User: The target is a YlxQ family RNA-binding protein from Alkalicoccus.

Target sequence: MNSKQKSLIGLMLRAGALIMGEELAVKAIQTKKAKAVIISKDASENTLKKISDKCNYYKVPLIQTGDRYEIGEALGKEARVVLALTDKGFAEAFMKHEVKSAE

Starting minibinder: MSEEEERELILLAAARTLGRAAKSGDPTAIKIVKEYGLSEKAVKKMKEIPDDIFAKGMEFIEDFDKMMDFLAKELKKIAKSQ

Advisor: All structures and binding effects here are computed rather than measured, and could be wrong.

User: If we make Phe60Val and Ile61Leu in the binder, do we lose predicted affinity?

Advisor: Yes, predicted affinity falls sharply, and the variant has no reliable placement on the target. Phe60, in the binder's fourth helix, makes no lasting target contact. Ile61, in the following loop, hydrogen-bonds through its backbone to the target's Lys4, which leucine could also do. The pair may disturb the binder's own packing, but their effects cannot be separated. The starting design remains the parent.

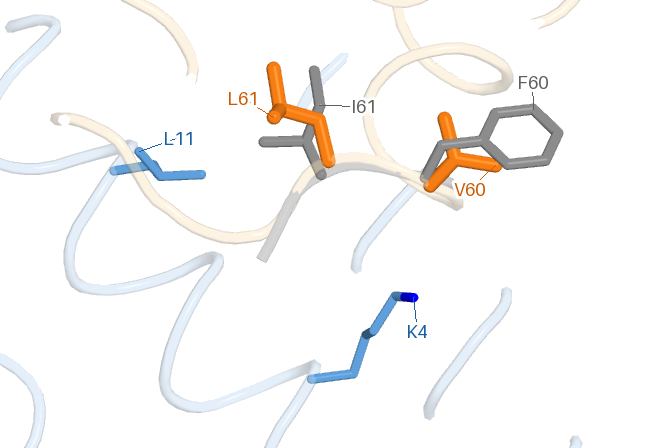
Phe60Val and Ile61Leu with the target's Lys4 and Leu11, showing old side chains in gray, new ones in orange and target residues in blue. Here and below, any dashes link polar atoms that lie close in one sampled model; the discussion ignores those that don't recur across predictions.

User: Would Arg16Asn make the binder better?

Advisor: Probably not; it looks much worse, with no dependable predicted complex. Arg16, in the binder's first helix, forms a salt bridge with Asp87 in a target loop. Asparagine is shorter and neutral, so losing that charge pair is the likely cause.

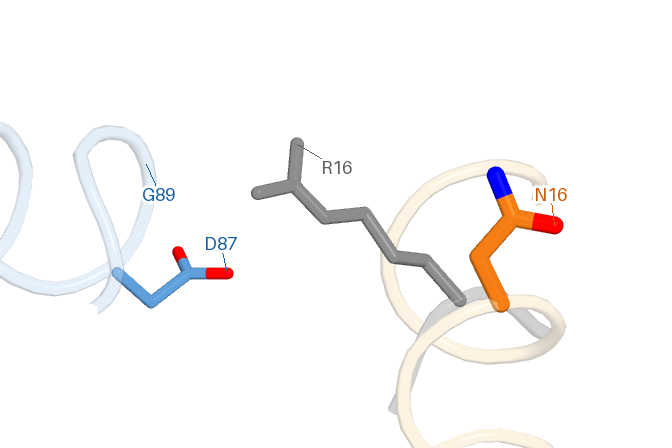
Arg16Asn overlaid on the parent's pose, with the target's Asp87 and Gly89.

User: Is the Ala55Glu variant worse at binding the target than the parent?

Advisor: Yes, it is predicted to be far worse, and its position on the target becomes uncertain. Ala55, in the binder's fourth helix, just grazes the target's Gly89, Glu92, Ala93 and Lys96. Glutamate could in principle pair with Lys96, but it more likely puts a long, negative side chain into a small space beside Glu92.

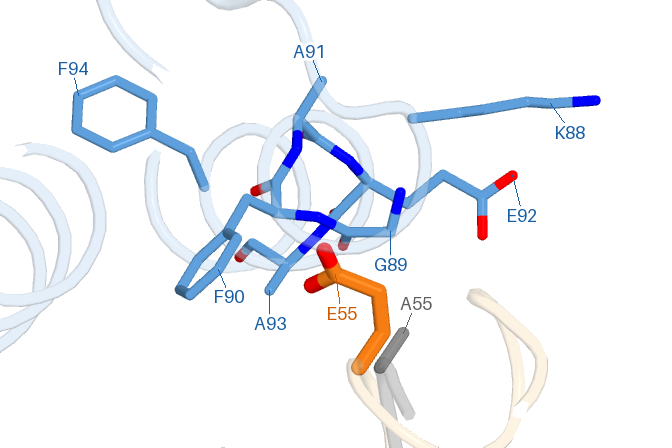
Ala55Glu overlaid on the parent's pose, with target residues Lys88 through Phe94.

User: Do Asp51Gln and Ala55Ile improve complementarity at the interface?

Advisor: No, modelled binding worsens greatly, and no convincing complex emerges. The binder's Asp51, a turn before Ala55, lies against the target's Lys88 and Gly89 and hydrogen-bonds to the Gly89 backbone. Glutamine removes a like charge near the target's Asp87, but its extra length may spoil that bond. Isoleucine may also crowd the target helix. Either replacement could be responsible.

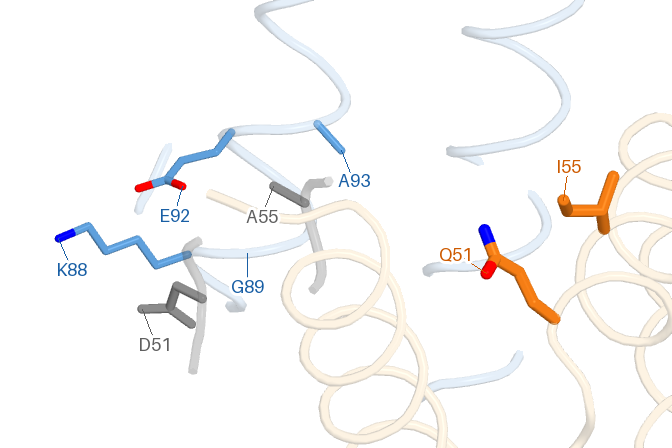
Asp51Gln and Ala55Ile overlaid on the parent's pose, with the target's Lys88, Gly89, Glu92 and Ala93.

User: Does Ser24Asn give this binder better predicted affinity than the parent has?

Advisor: Yes, better predicted affinity. Ser24, in the binder's first helix, only brushes the target's Ala15 and Gly16, where a helix gives way to a loop. Asn24 rests against both and hydrogen-bonds to the backbone of the target's Arg14. Helix ends expose backbone carbonyls, and the longer amide side chain seems well suited to reaching them. This variant becomes the parent.

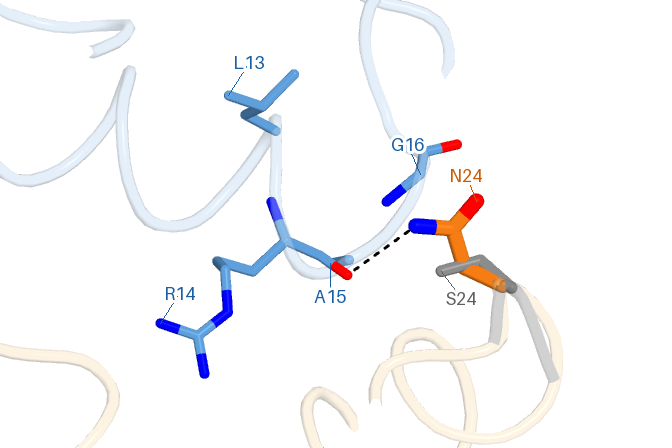
Ser24Asn with the target's Leu13, Arg14, Ala15 and Gly16.

User: Any binding penalty from Arg16Lys with Arg20Gly?

Advisor: Yes, a large predicted penalty, with no settled binding arrangement. Both binder arginines form salt bridges with the target's Asp87, and Arg20 also touches its Ala15 and hydrogen-bonds to its Gly16 backbone. Lysine keeps the charge at 16, but glycine removes the side chain at 20 and tends to loosen helices. That is a plausible cause, though this trial cannot clear the lysine.

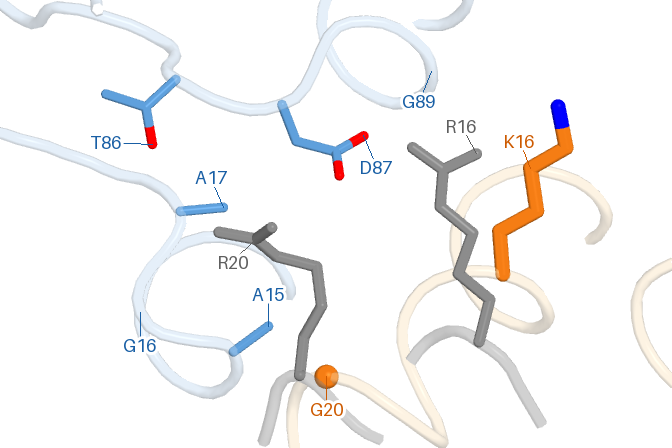
Arg16Lys and Arg20Gly with the target's Ala15, Gly16 and Asp87.

User: If we make Asp51Trp, do we lose predicted affinity?

Advisor: Yes, predicted affinity falls steeply. Trp51 leans on the target's Glu92, giving up aspartate's contacts with Lys88 and Gly89, including the hydrogen bond. The binder's Arg20 also loses its bond to Gly16, Ala55 its contact with Glu92, and Met58 its contact with Ala93. The bulky ring probably shifts the interface. Aspartate's close fit seems to outweigh its repulsion from the target's Asp87 and Glu92.

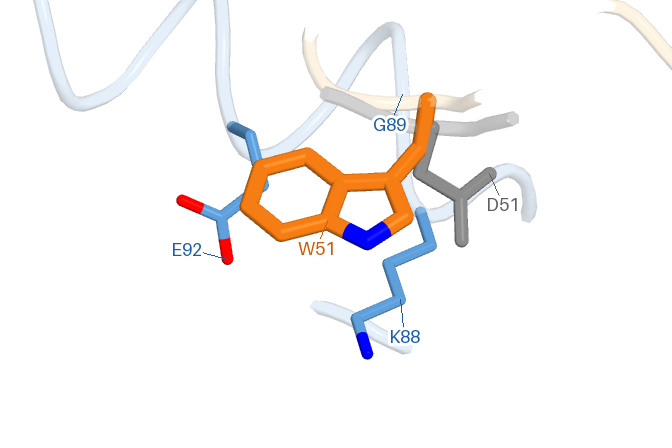
Asp51Trp with the target's Lys88, Gly89 and Glu92.

User: Would Ala21Asp make the binder better?

Advisor: Probably not; it looks far worse, and the prediction cannot place it with confidence. Ala21, in the binder's first helix, lightly touches the target's Arg14 and Ala15. A nearby arginine might seem to invite an acid, but there may be too little room or water here for a carboxylate.

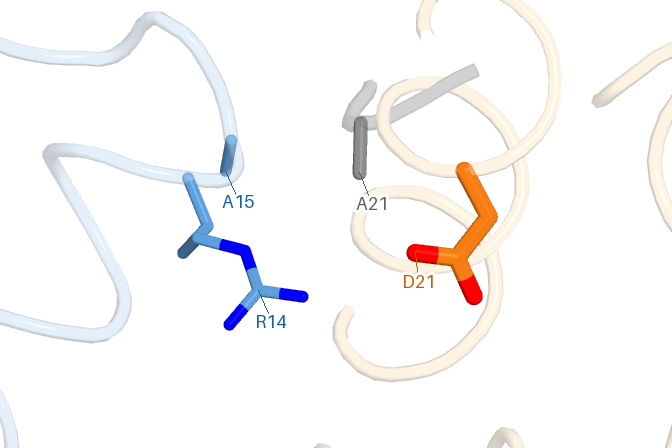
Ala21Asp overlaid on the parent's pose, with the target's Arg14 and Ala15.

User: Is the Arg16Ile variant worse at binding the target than the parent?

Advisor: Yes, it is predicted to be much worse. The salt bridge to the target's Asp87 disappears, and Ile16 finds no steady partner. The binder's Arg20 and Asp51 lose their hydrogen bonds to the target's Gly16 and Gly89. Met58 gains contact with the target's Phe90, and Asp51 no longer sits close to Asp87, but neither compensates. As with asparagine, the result suggests that Arg16 anchors the surrounding interface.

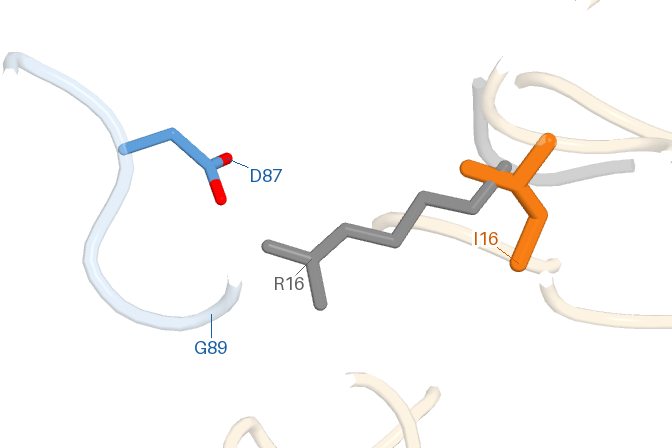
Arg16Ile with the target's Asp87 and Gly89.

User: Does Met58Leu improve complementarity at the interface?

Advisor: No, predicted binding is essentially unchanged. Like methionine, leucine at this spot in the binder's fourth helix touches the target's Leu8 and Ala93 and keeps a backbone hydrogen bond to Lys4. It adds contact with the target's Phe90, while the binder's Ala55 loses contact with Glu92. This hydrophobic patch appears to accept either similarly sized side chain. The parent keeps Met58.

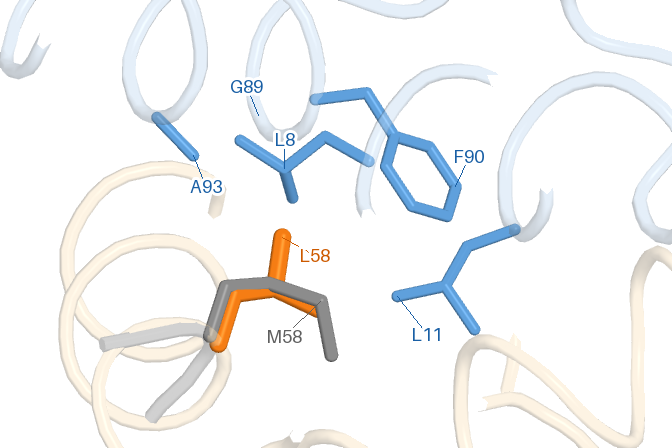
Met58Leu with the target's Leu8, Phe90 and Ala93.

User: Does Asp26Val give this binder better predicted affinity than the parent has?

Advisor: No, far poorer predicted affinity, and no trustworthy model of the complex. Asp26, in the loop after the binder's first helix, makes a salt bridge with the target's Arg14. Valine cannot supply that charge, and its branched shape may also suit the loop poorly.

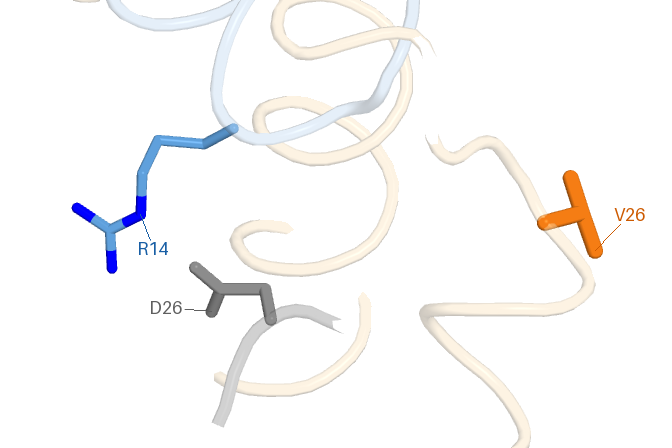
Asp26Val overlaid on the parent's pose, with the target's Arg14.

User: Any binding penalty from Arg20Lys with Met68Phe?

Advisor: None; the prediction is a bonus. Lys20 keeps the salt bridge to the target's Asp87 and the contact with Ala15, though not the bond to Gly16. In the binder's fifth helix, Met68 has no steady target contact, whereas Phe68 lies against the target's Arg14, and aromatic rings often pair well with arginine.

Elsewhere, the binder's Thr17 and Met58 gain contact with the target's Phe90, and Asp26 with Arg14. The binder's Asp51 and Ala55 draw away from Glu92, and Ala55 also from Ala93. Neither replacement can take sole credit, and both pass into the new parent.

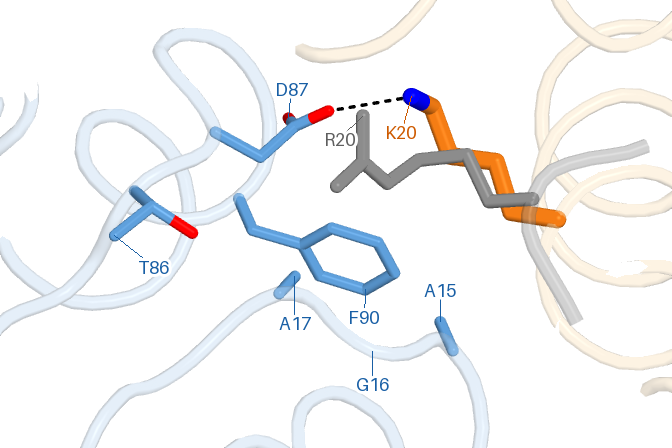
Arg20Lys with the target's Ala15, Gly16, Asp87 and Phe90.

User: If we make Phe54Tyr and Phe64Asn, do we lose predicted affinity?

Advisor: Yes, predicted affinity falls heavily, leaving no well-defined complex. Phe54, in the binder's fourth helix, sits on the target's Gly89 and Phe90. Phe64, in a binder loop, nestles among the target's Lys4, Ser7, Leu8, Leu11 and His97. Tyrosine may bury a hydroxyl without a partner, while asparagine gives up a broad hydrophobic surface. Either or both could explain the loss.

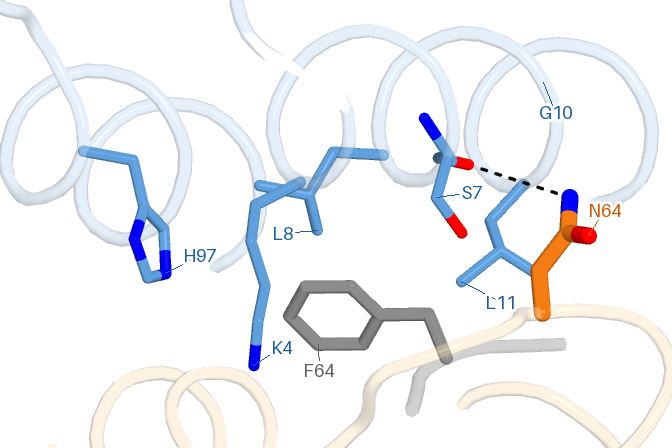
Phe64Asn with the target's Lys4, Ser7, Leu8, Leu11 and His97.

User: Would Arg16Glu with Asn24Leu make the binder better?

Advisor: Probably not; it looks much worse, with no credible predicted placement. Glu16 puts a negative charge where arginine pairs with the target's Asp87. Leucine's side chain cannot make the hydrogen bonds that the parent's Asn24 forms with the backbone of the target's Leu13 and Arg14. Since losing Arg16 alone is already costly, this trial says little about leucine itself.

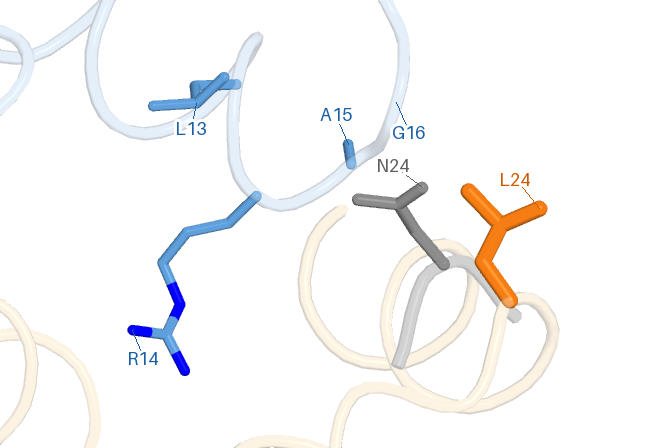
Asn24Leu with the target's Leu13, Arg14, Ala15 and Gly16.

User: Is the Phe60Tyr variant worse at binding the target than the parent?

Advisor: Yes, it is predicted to be far worse, and how it would dock is unclear. The binder's Phe60 has no lasting target contact, so the interface does not explain this. The ring may support the binder's own fold, where an added hydroxyl, or the smaller valine tried earlier, could fit badly.

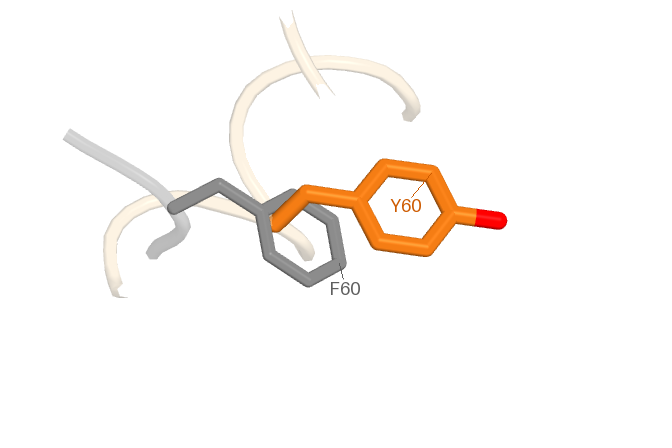
Phe60Tyr overlaid on the parent's pose, with no target residue close enough to be drawn.

User: Do Leu11Ile and Ala55Val improve complementarity at the interface?

Advisor: Yes, modelled binding improves. Position 11, in the binder's first helix, makes no steady target contact with either side chain. Val55 settles against the target's Gly89 and Lys96, which alanine only skims, while the binder's Met58 loses contact with Phe90. Valine may fill a small gap that glutamate, and perhaps isoleucine, overfills. An indirect effect of Ile11 cannot be excluded, and both replacements join the parent.

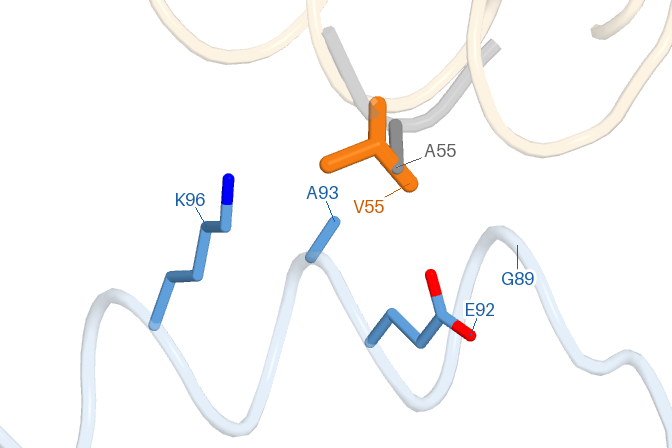
Ala55Val with the target's Gly89, Glu92, Ala93 and Lys96.

User: Do Phe60Tyr and Phe64Tyr give this binder better predicted affinity than the parent has?

Advisor: No, much poorer predicted affinity, without a reliable bound arrangement. A hydroxyl on the binder's Phe64 might be awkward beside the target's Leu8 and Leu11. However, Phe60Tyr alone is very damaging in an earlier parent, so the effect of Tyr64 remains unknown.

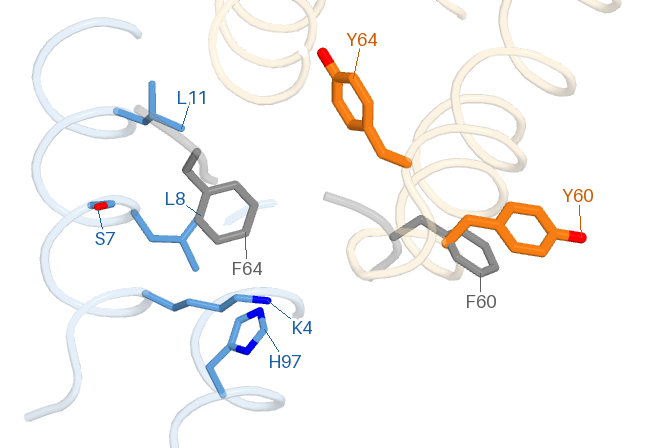
Phe60Tyr and Phe64Tyr overlaid on the parent's pose, with the target's Lys4, Ser7, Leu8, Leu11 and His97.

User: Which design is best overall?

Advisor: The current parent, carrying Leu11Ile, Arg20Lys, Ser24Asn, Ala55Val and Met68Phe. It is predicted to bind far better than the starting design, and its modelled interface is confident.

Final sequence: MSEEEERELIILAAARTLGKAAKNGDPTAIKIVKEYGLSEKAVKKMKEIPDDIFVKGMEFIEDFDKMFDFLAKELKKIAKSQ

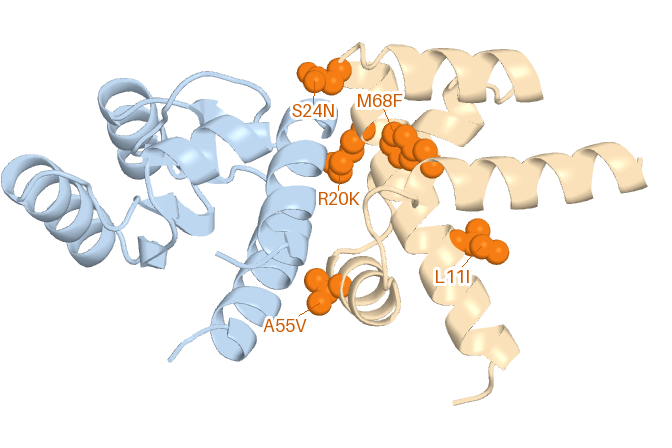
The whole final complex, with the target pale blue, the binder pale orange and the side chains that differ from the start as orange spheres.

User: What does this target want from a binder?

Advisor: The predictions favor positive charge facing the target's Asp87, from arginine at binder position 16 and lysine or arginine at 20. Around the target's Arg14, they favor an acid at 26 and an asparagine at 24 that reaches the backbone. An aromatic ring at 68 may help too, though it is tested only in a pair.

Along the target helix from Lys88 to His97, they favor a compact aspartate at binder position 51, a small hydrophobe such as valine at 55, and methionine or leucine at 58. The best design also pairs its Glu59 with the target's Lys96 and keeps phenylalanines at 54 and 64 on hydrophobic surfaces, though none of these is tested alone.

The predictions disfavor removing the charges at binder positions 16 and 26, adding acids at 21 or 55, putting bulk at 51, and altering Phe60, which seems to matter even without touching the target.